Nanobody designs against a DUF6916 domain-containing protein from Rhodobacterales

A binder at this site has to satisfy two kinds of chemistry at once. The target's strands carry valines and phenylalanines, which shed water readily, but among and beside them lie acids, glutamines and an arginine, which are costly to bury without a polar partner. The target is a DUF6916 domain-containing protein from Rhodobacterales, possibly just one domain of it, and the binder is a 121-residue nanobody.

Target sequence: MDQDFTISDFQPQLKSPFSLVLGEEELALDLVEVTPKGQGARDGGAFALLWEGPLDPILDQGVYAMKSKALGQFEVFIVPVGQVDDVTQYEAVFT

Starting nanobody: QVQLVESGGGLVQAGDSLRLSCAASGLTFSVLAMGWFRQAPGREREFVASIILILGTTYGTDSVKGRFAISRDNAKNTMYLQMNSLKPEDTAVYYCAAYEYDSSGRIEEYWGQGTQVTVSS

Computed backbone of the complex, before any changes:
Amino acid sequence: MDQDFTISDFQPQLKSPFSLVLGEEELALDLVEVTPKGQGARDGGAFALLWEGPLDPILDQGVYAMKSKALGQFEVFIVPVGQVDDVTQYEAVFT
Amino acid sequence: QVQLVESGGGLVQAGDSLRLSCAASGLTFSVLAMGWFRQAPGREREFVASIILILGTTYGTDSVKGRFAISRDNAKNTMYLQMNSLKPEDTAVYYCAAYEYDSSGRIEEYWGQGTQVTVSS
Repeated sequence: MDQDFTISDFQPQLKSPFSLVLGEEELALDLVEVTPKGQGARDGGAFALLWEGPLDPILDQGVYAMKSKALGQFEVFIVPVGQVDDVTQYEAVFT
Repeated sequence: QVQLVESGGGLVQAGDSLRLSCAASGLTFSVLAMGWFRQAPGREREFVASIILILGTTYGTDSVKGRFAISRDNAKNTMYLQMNSLKPEDTAVYYCAAYEYDSSGRIEEYWGQGTQVTVSS
């Protein structure tokens, strides 16, 4: 169906397995934060997601196909925001 | 329709500064981010810097941290890339990009035509 997500679609998915589809490969990501960000264009308001992935590879900003068992496959815009300890962090914003 | 027009490129010497501009038109308030990418001849396009519009936060790749700064003038709907301490390895075509949700909730990408930056040693 359409990718008309709200923050409540993601809150139950904290610590659930997600992956990005990179051609023939997948990159595992952990959803570690879900944060409301006030008003946006979407119903239910804007929100941000924080993901953790491996130190290598580091993905560039861009639109990727992401999937999970609960949500299926959808487009996500992510930005690398830094590396801490043994993870690379990415932020996704839904506006 | 959405249009992005880059400007401010040119030929400079190592150590010089340049300020790139990206003028945007046709974007709506559902725009989530804008950013800069660059592509040197024979190489893949690489991410340089971005700004997440609703958060106001900025990010930059490690090779440009401390030297490049991205900013936006909301009143002029223009994004800037301030490039300081330029090096020959910064030579590339610089592209402006914008990301926006369409009416179906999918993400649309928009790209400018690019502006050449050449840094001589």

All structures here are computer models, and every effect on binding is predicted from those models rather than measured. Residues are numbered sequentially along each chain, not by an antibody scheme. Each design is made from the working design, the best one so far, and compared with it. Changes always refer to the nanobody.

Design 1. Tyr101Ile replaces an aromatic residue in CDR3 with a branched aliphatic one. The starting nanobody has no reliable placement on the target, so the tyrosine has no assignable contacts. Predicted binding is weaker. The variant also fails to settle, leaving no contacts to explain the loss, and the change is dropped.

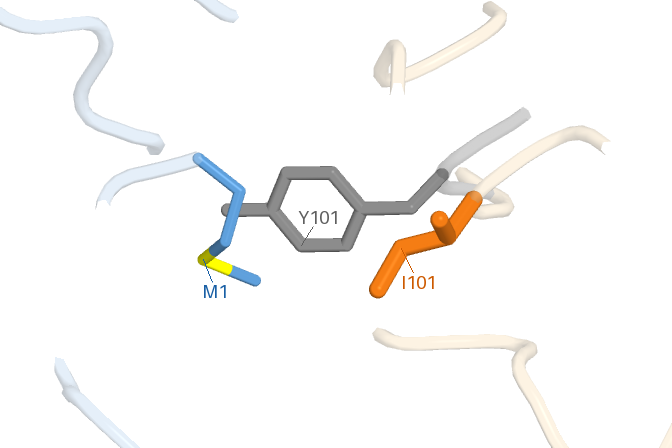
Tyr101Ile near target Met1, with the old binder overlaid on the new pose; close-ups show the old side chain in gray, the new in orange and target residues in blue. Only one of the repeated predictions is pictured each time, with dashes for its possible hydrogen bonds; a bond that most other predictions lack is treated as absent in the text.

Design 2. Ser50Arg puts a long, positive side chain in CDR2, in place of a small serine whose partners are unknown. This design is predicted to bind more weakly. Its placement is uncertain too, so neither size nor charge can be singled out. Ser50 stays.

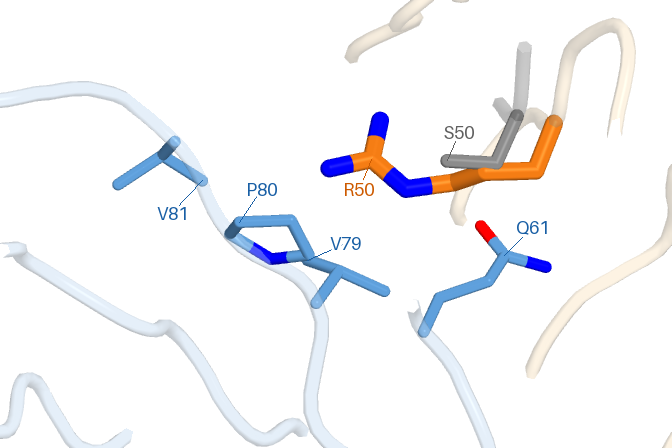
Ser50Arg with target Gln61, Val79, Pro80 and Val81.

Design 3. Tyr101Asp exchanges the CDR3 tyrosine, still without defined contacts, for a short acid. The predicted effect is negative, and no dependable pose emerges. With both a nonpolar and a charged replacement losing ground, the tyrosine itself may matter. The starting sequence remains the working design.

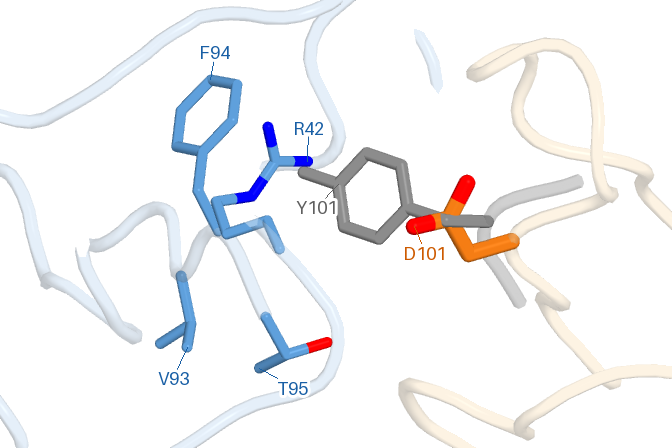
Tyr101Asp with target Arg42, Val93, Phe94 and Thr95.

Design 4. Gly105Asn adds a small amide to CDR3, at a glycine with no established contacts. The result is a predicted gain, and the nanobody now takes up a well-defined position. Asn105 hydrogen-bonds to target Asp4 and rests against target Gln3 and Arg42. A neutral amide suits this mix of charges, and it probably gives the loop a foothold that glycine cannot supply. This becomes the working design.

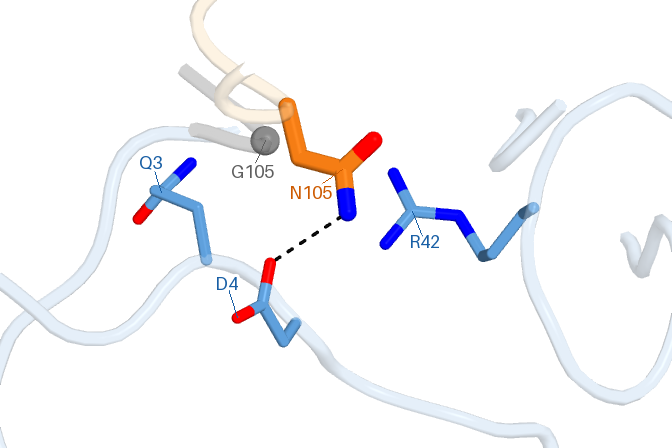
Gly105Asn with target Gln3, Asp4 and Arg42.

Design 5. Ile107Asn makes a CDR3 position polar where the isoleucine lies against target Val63, Glu75, Val76 and Phe77. Predicted binding is much weaker, and the pose becomes unreliable. The patch is mostly nonpolar, so an amide would likely give up water there with little in return. The change is discarded.

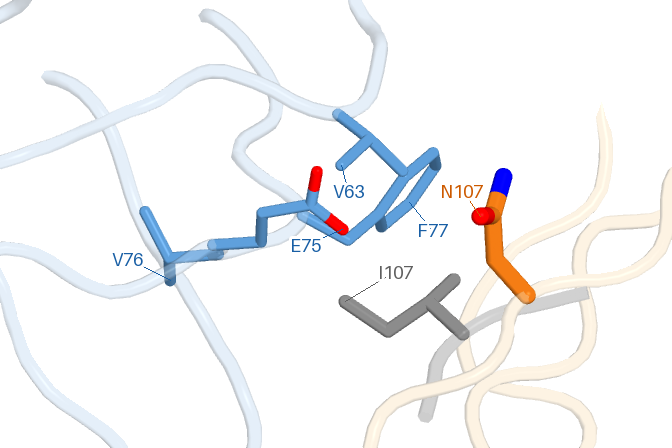
Ile107Asn with target Val63, Glu75, Val76 and Phe77.

Design 6. Tyr99Ser removes a CDR3 ring that sits against target Phe77. A large predicted loss follows, with no stable placement. Serine is probably too small and polar to cover the phenylalanine as another aromatic ring can. Tyr99 is retained.

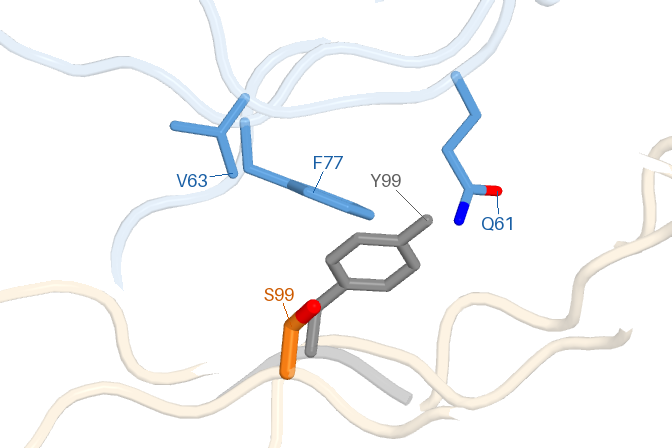
Tyr99Ser with target Gln61, Val63 and Phe77.

Design 7. Tyr101Leu alters a residue whose role is now visible: the tyrosine hydrogen-bonds to the backbone of target Val93 and contacts target Phe94 and Thr95. The variant is predicted to bind far more weakly, and its position cannot be trusted. Leucine keeps nonpolar bulk but lacks the ring and hydroxyl, which suggests that hydrophobicity alone is insufficient here. The working design is unchanged.

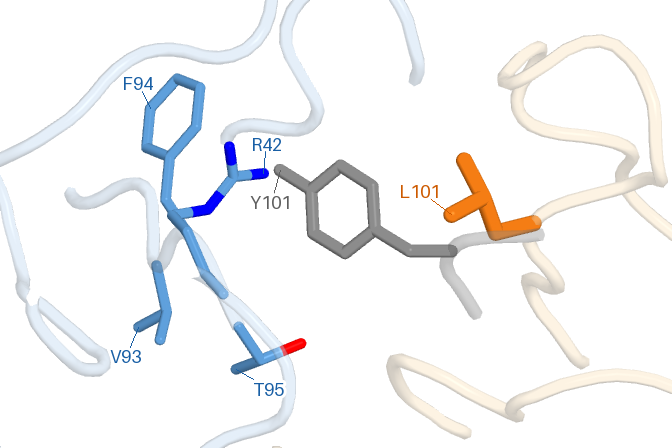
Tyr101Leu with target Arg42, Val93, Phe94 and Thr95.

Design 8. Asn105Gln + Arg106Leu changes neighbors in CDR3. Asn105 bonds to target Asp4 and touches target Gln3 and Arg42, while Arg106 also lies against Gln3. The predicted effect is strongly negative, and the defined pose disappears. The longer amide may overshoot Asp4, or leucine may suit this polar region poorly, but the two cannot be separated. Neither is kept.

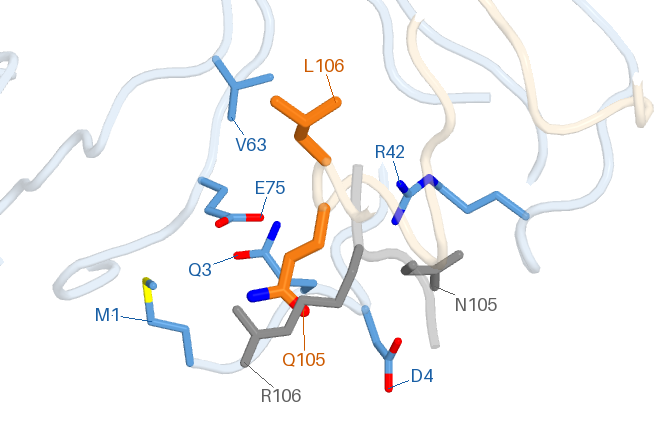
Asn105Gln + Arg106Leu, overlaid on the earlier pose, with target Met1, Gln3, Asp4, Arg42, Val63 and Glu75.

Design 9. Ile107Pro places a compact ring where the isoleucine meets target Val63, Glu75, Val76 and Phe77. Predicted binding is stronger. Pro107 gives up Phe77 but holds the rest of the patch. Nearby, binder Ser104 now touches and hydrogen-bonds to target Asp2, and forms a backbone-to-backbone hydrogen bond with target Gln3. Unlike asparagine, proline keeps the position nonpolar, and its restricted backbone may shape CDR3 to meet the target's N-terminus. Pro107 joins the working design.

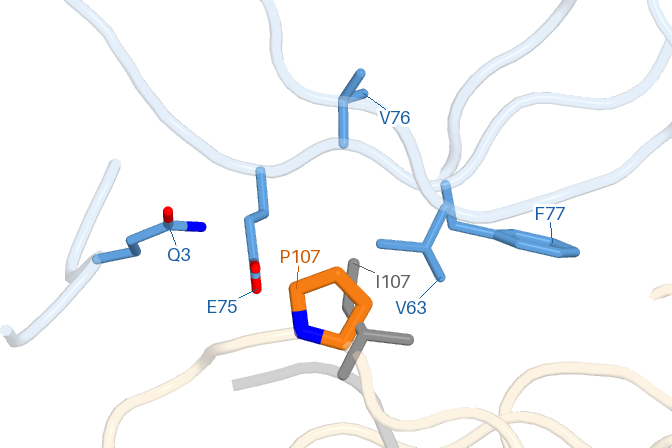
Ile107Pro with target Gln3, Val63, Glu75, Val76 and Phe77.

Design 10. Ser30Asn + Glu108Lys pairs a CDR1 change with a charge reversal in CDR3, and neither old residue touches the target consistently. The pair is predicted to bind more tightly. Asn30 reaches target Ala41, while Lys108 makes no lasting contact. Binder Ile52 shifts from target Val79 to Phe77, and binder Arg106 loses a hydrogen bond to the backbone of target Met1. The new contact may help, as may added positive charge facing an acidic target, but neither change can claim the credit alone. Both are carried forward.

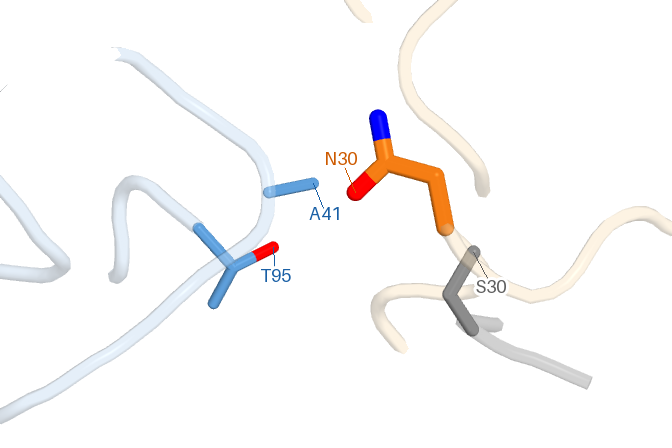
Ser30Asn with target Ala41 and Thr95.

Design 11. Ile52Phe + Tyr99Asp changes residues that share target Phe77. Ile52, in CDR2, also touches target Val93, and Tyr99 also touches target Gln61 and Val63. Predicted binding is far weaker, with no credible pose. Losing the tyrosine could be enough, given design 6, and an acid is a poor cover for nonpolar surface. What Phe52 would do alone is unknown. Both changes are dropped.

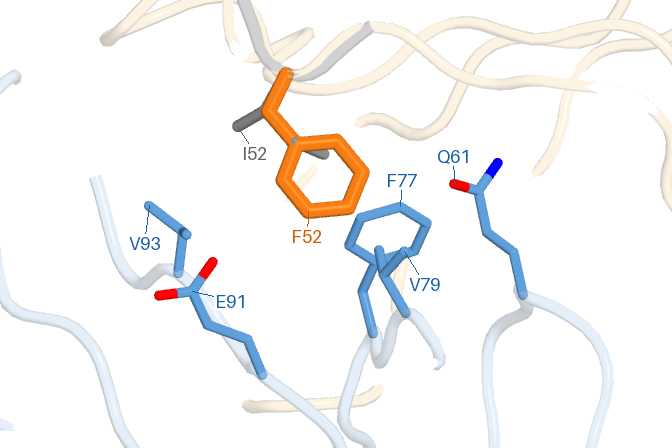
Ile52Phe, overlaid on the earlier pose, with target Gln61, Phe77, Val79, Glu91 and Val93.

Design 12. Leu32Thr shortens a CDR1 side chain that rests on target Phe77 and Val93. This brings a large predicted loss, and the nanobody no longer docks in a definite way. Threonine probably falls short of these residues while bringing a hydroxyl into nonpolar surroundings. Leu32 stays.

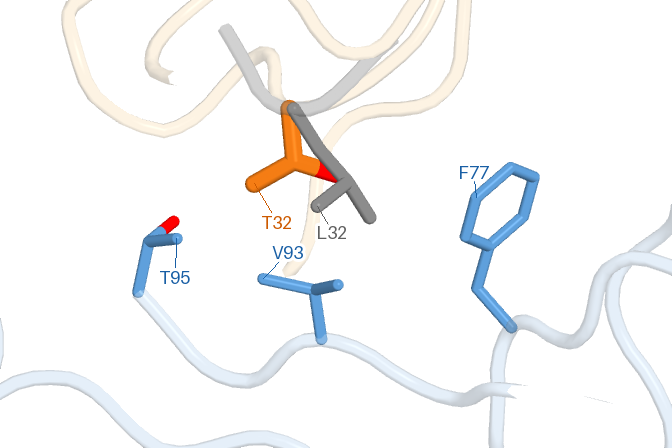
Leu32Thr, overlaid on the earlier pose, with target Phe77, Val93 and Thr95.

Design 13. Ile54Val trims one carbon from a CDR2 residue in contact with target Thr95. Predicted binding is essentially unchanged. Val54 touches the same threonine, so the extra carbon seems to add little. The working design keeps its isoleucine.

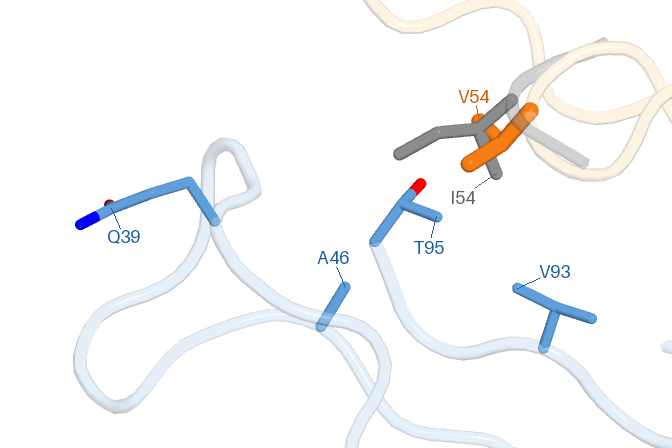
Ile54Val with target Gln39, Ala46, Val93 and Thr95.

Design 14. Tyr101Gly removes the whole side chain from the residue that bonds to the backbone of target Val93 and lies along target Phe94 and Thr95. The design is predicted to bind much more weakly and has no secure placement. Glycine offers no packing surface and may loosen the loop. Isoleucine, aspartate, leucine and glycine all lack the ring and hydroxyl, so one or both are likely needed. Tyr101 remains.

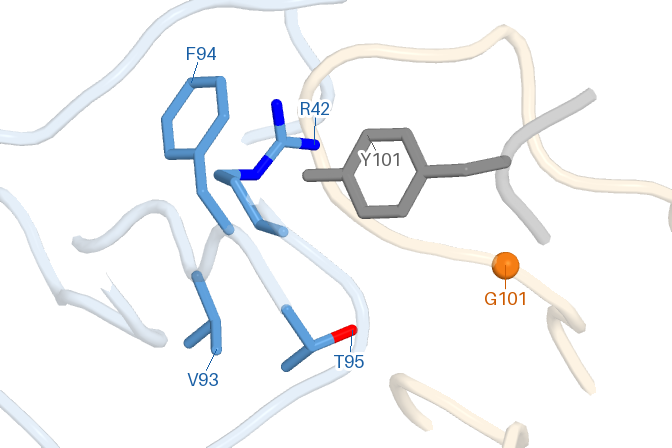
Tyr101Gly with target Arg42, Val93, Phe94 and Thr95.

Design 15. Asn30Ser + Ser50Asp restores the original CDR1 serine and adds an acid to CDR2. Asn30 touches target Ala41, and Ser50 hydrogen-bonds to target Gln61. The predicted effect is sharply negative, and the pose is lost. Earlier designs hold a pose with Ser30, which casts suspicion on Asp50, although it is never tested alone. Together with design 2, this hints that position 50 prefers a small, uncharged residue. Neither change is adopted.

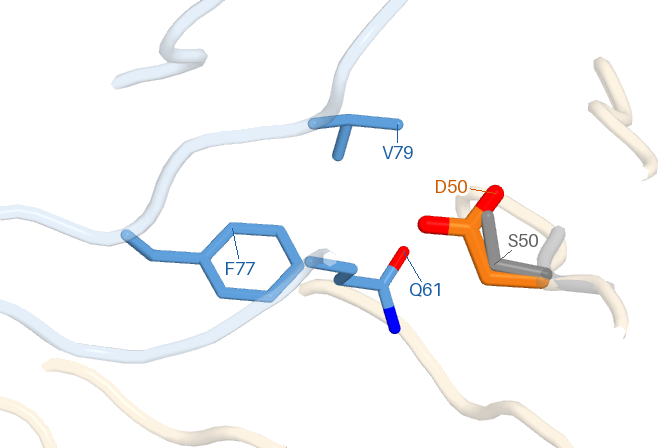
Ser50Asp, overlaid on the earlier pose, with target Gln61, Phe77 and Val79.

Design 16. Tyr59Met replaces a CDR2 tyrosine that lies against target Val79 and Val81 and hydrogen-bonds to target Glu91. The outcome is a predicted gain. Met59 contacts target Val79 and Pro80, without the hydrogen bond, and its neighbors readjust: binder Ile52 moves from target Phe77 to Val79, Ile54 gains Val93, and Leu55 gains Glu91. Binder Leu32 loses target Val93, and framework Phe37 loses target Gln61. A slimmer, flexible side chain may let CDR2 settle better on the strands, outweighing these losses. Met59 enters the working design.

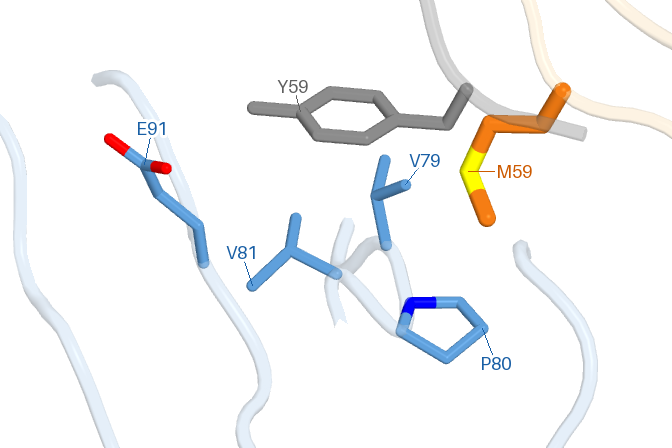
Tyr59Met with target Val79, Pro80, Val81 and Glu91.

Design 17. Leu32Met + Asn105Trp changes the CDR1 leucine on target Phe77 and the CDR3 asparagine that bonds to target Asp4 beside Arg42. Predicted binding is much weaker, and no firm pose remains. Tryptophan may be too bulky for the polar niche, and methionine may fit Phe77 less well, but their shares of the loss are unresolved. Both are discarded.

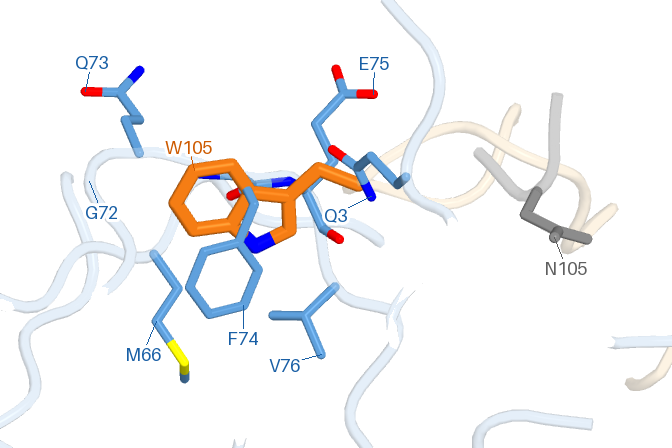
Asn105Trp, overlaid on the earlier pose, with target Gln3, Met66, Phe74, Glu75 and Val76.

The best design overall is design 16, which carries Ser30Asn + Tyr59Met + Gly105Asn + Ile107Pro + Glu108Lys. It is predicted to bind far more tightly than the starting nanobody, and its modelled interface is well defined.

Final nanobody: QVQLVESGGGLVQAGDSLRLSCAASGLTFNVLAMGWFRQAPGREREFVASIILILGTTMGTDSVKGRFAISRDNAKNTMYLQMNSLKPEDTAVYYCAAYEYDSSNRPKEYWGQGTQVTVSS

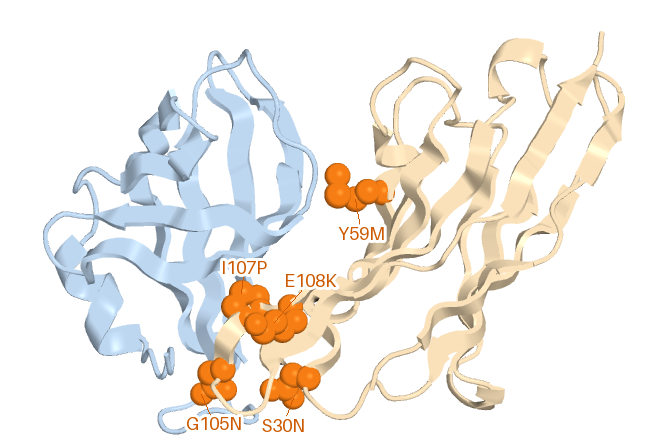
The final complex, with the target in pale blue, the binder in pale orange and side chains that differ from the start as orange spheres.

The predictions favor a binder that covers the target's strands with nonpolar side chains. Target Phe77 is central, met by binder Leu32, Ala33 and Tyr99. Position 107 suits a nonpolar residue against target Val63, Glu75 and Val76, with proline preferred to isoleucine. Around target Val79 and Pro80, binder Ile52 and Met59 provide the cover, and methionine does better than tyrosine at 59. Position 54 accepts either isoleucine or valine.

Around that center, the predictions favor well-placed polar groups. Binder Tyr101 bonds to the backbone of target Val93, and no tested substitute matches it. Ser104 and Asn105 engage target Asp2, Gln3 and Asp4, while Ser50 bonds to target Gln61. In the final model, binder Arg106 also forms a salt bridge with target Glu75, and Asn30 bonds to the backbone of target Thr95, though neither has been tested alone.

The changes to avoid, on these predictions, are removing the tyrosine at 99 or 101, putting small polar residues at 32 or 107, and introducing a charge at 50. Enlarging Asn105 also looks risky, but that evidence comes only from paired changes.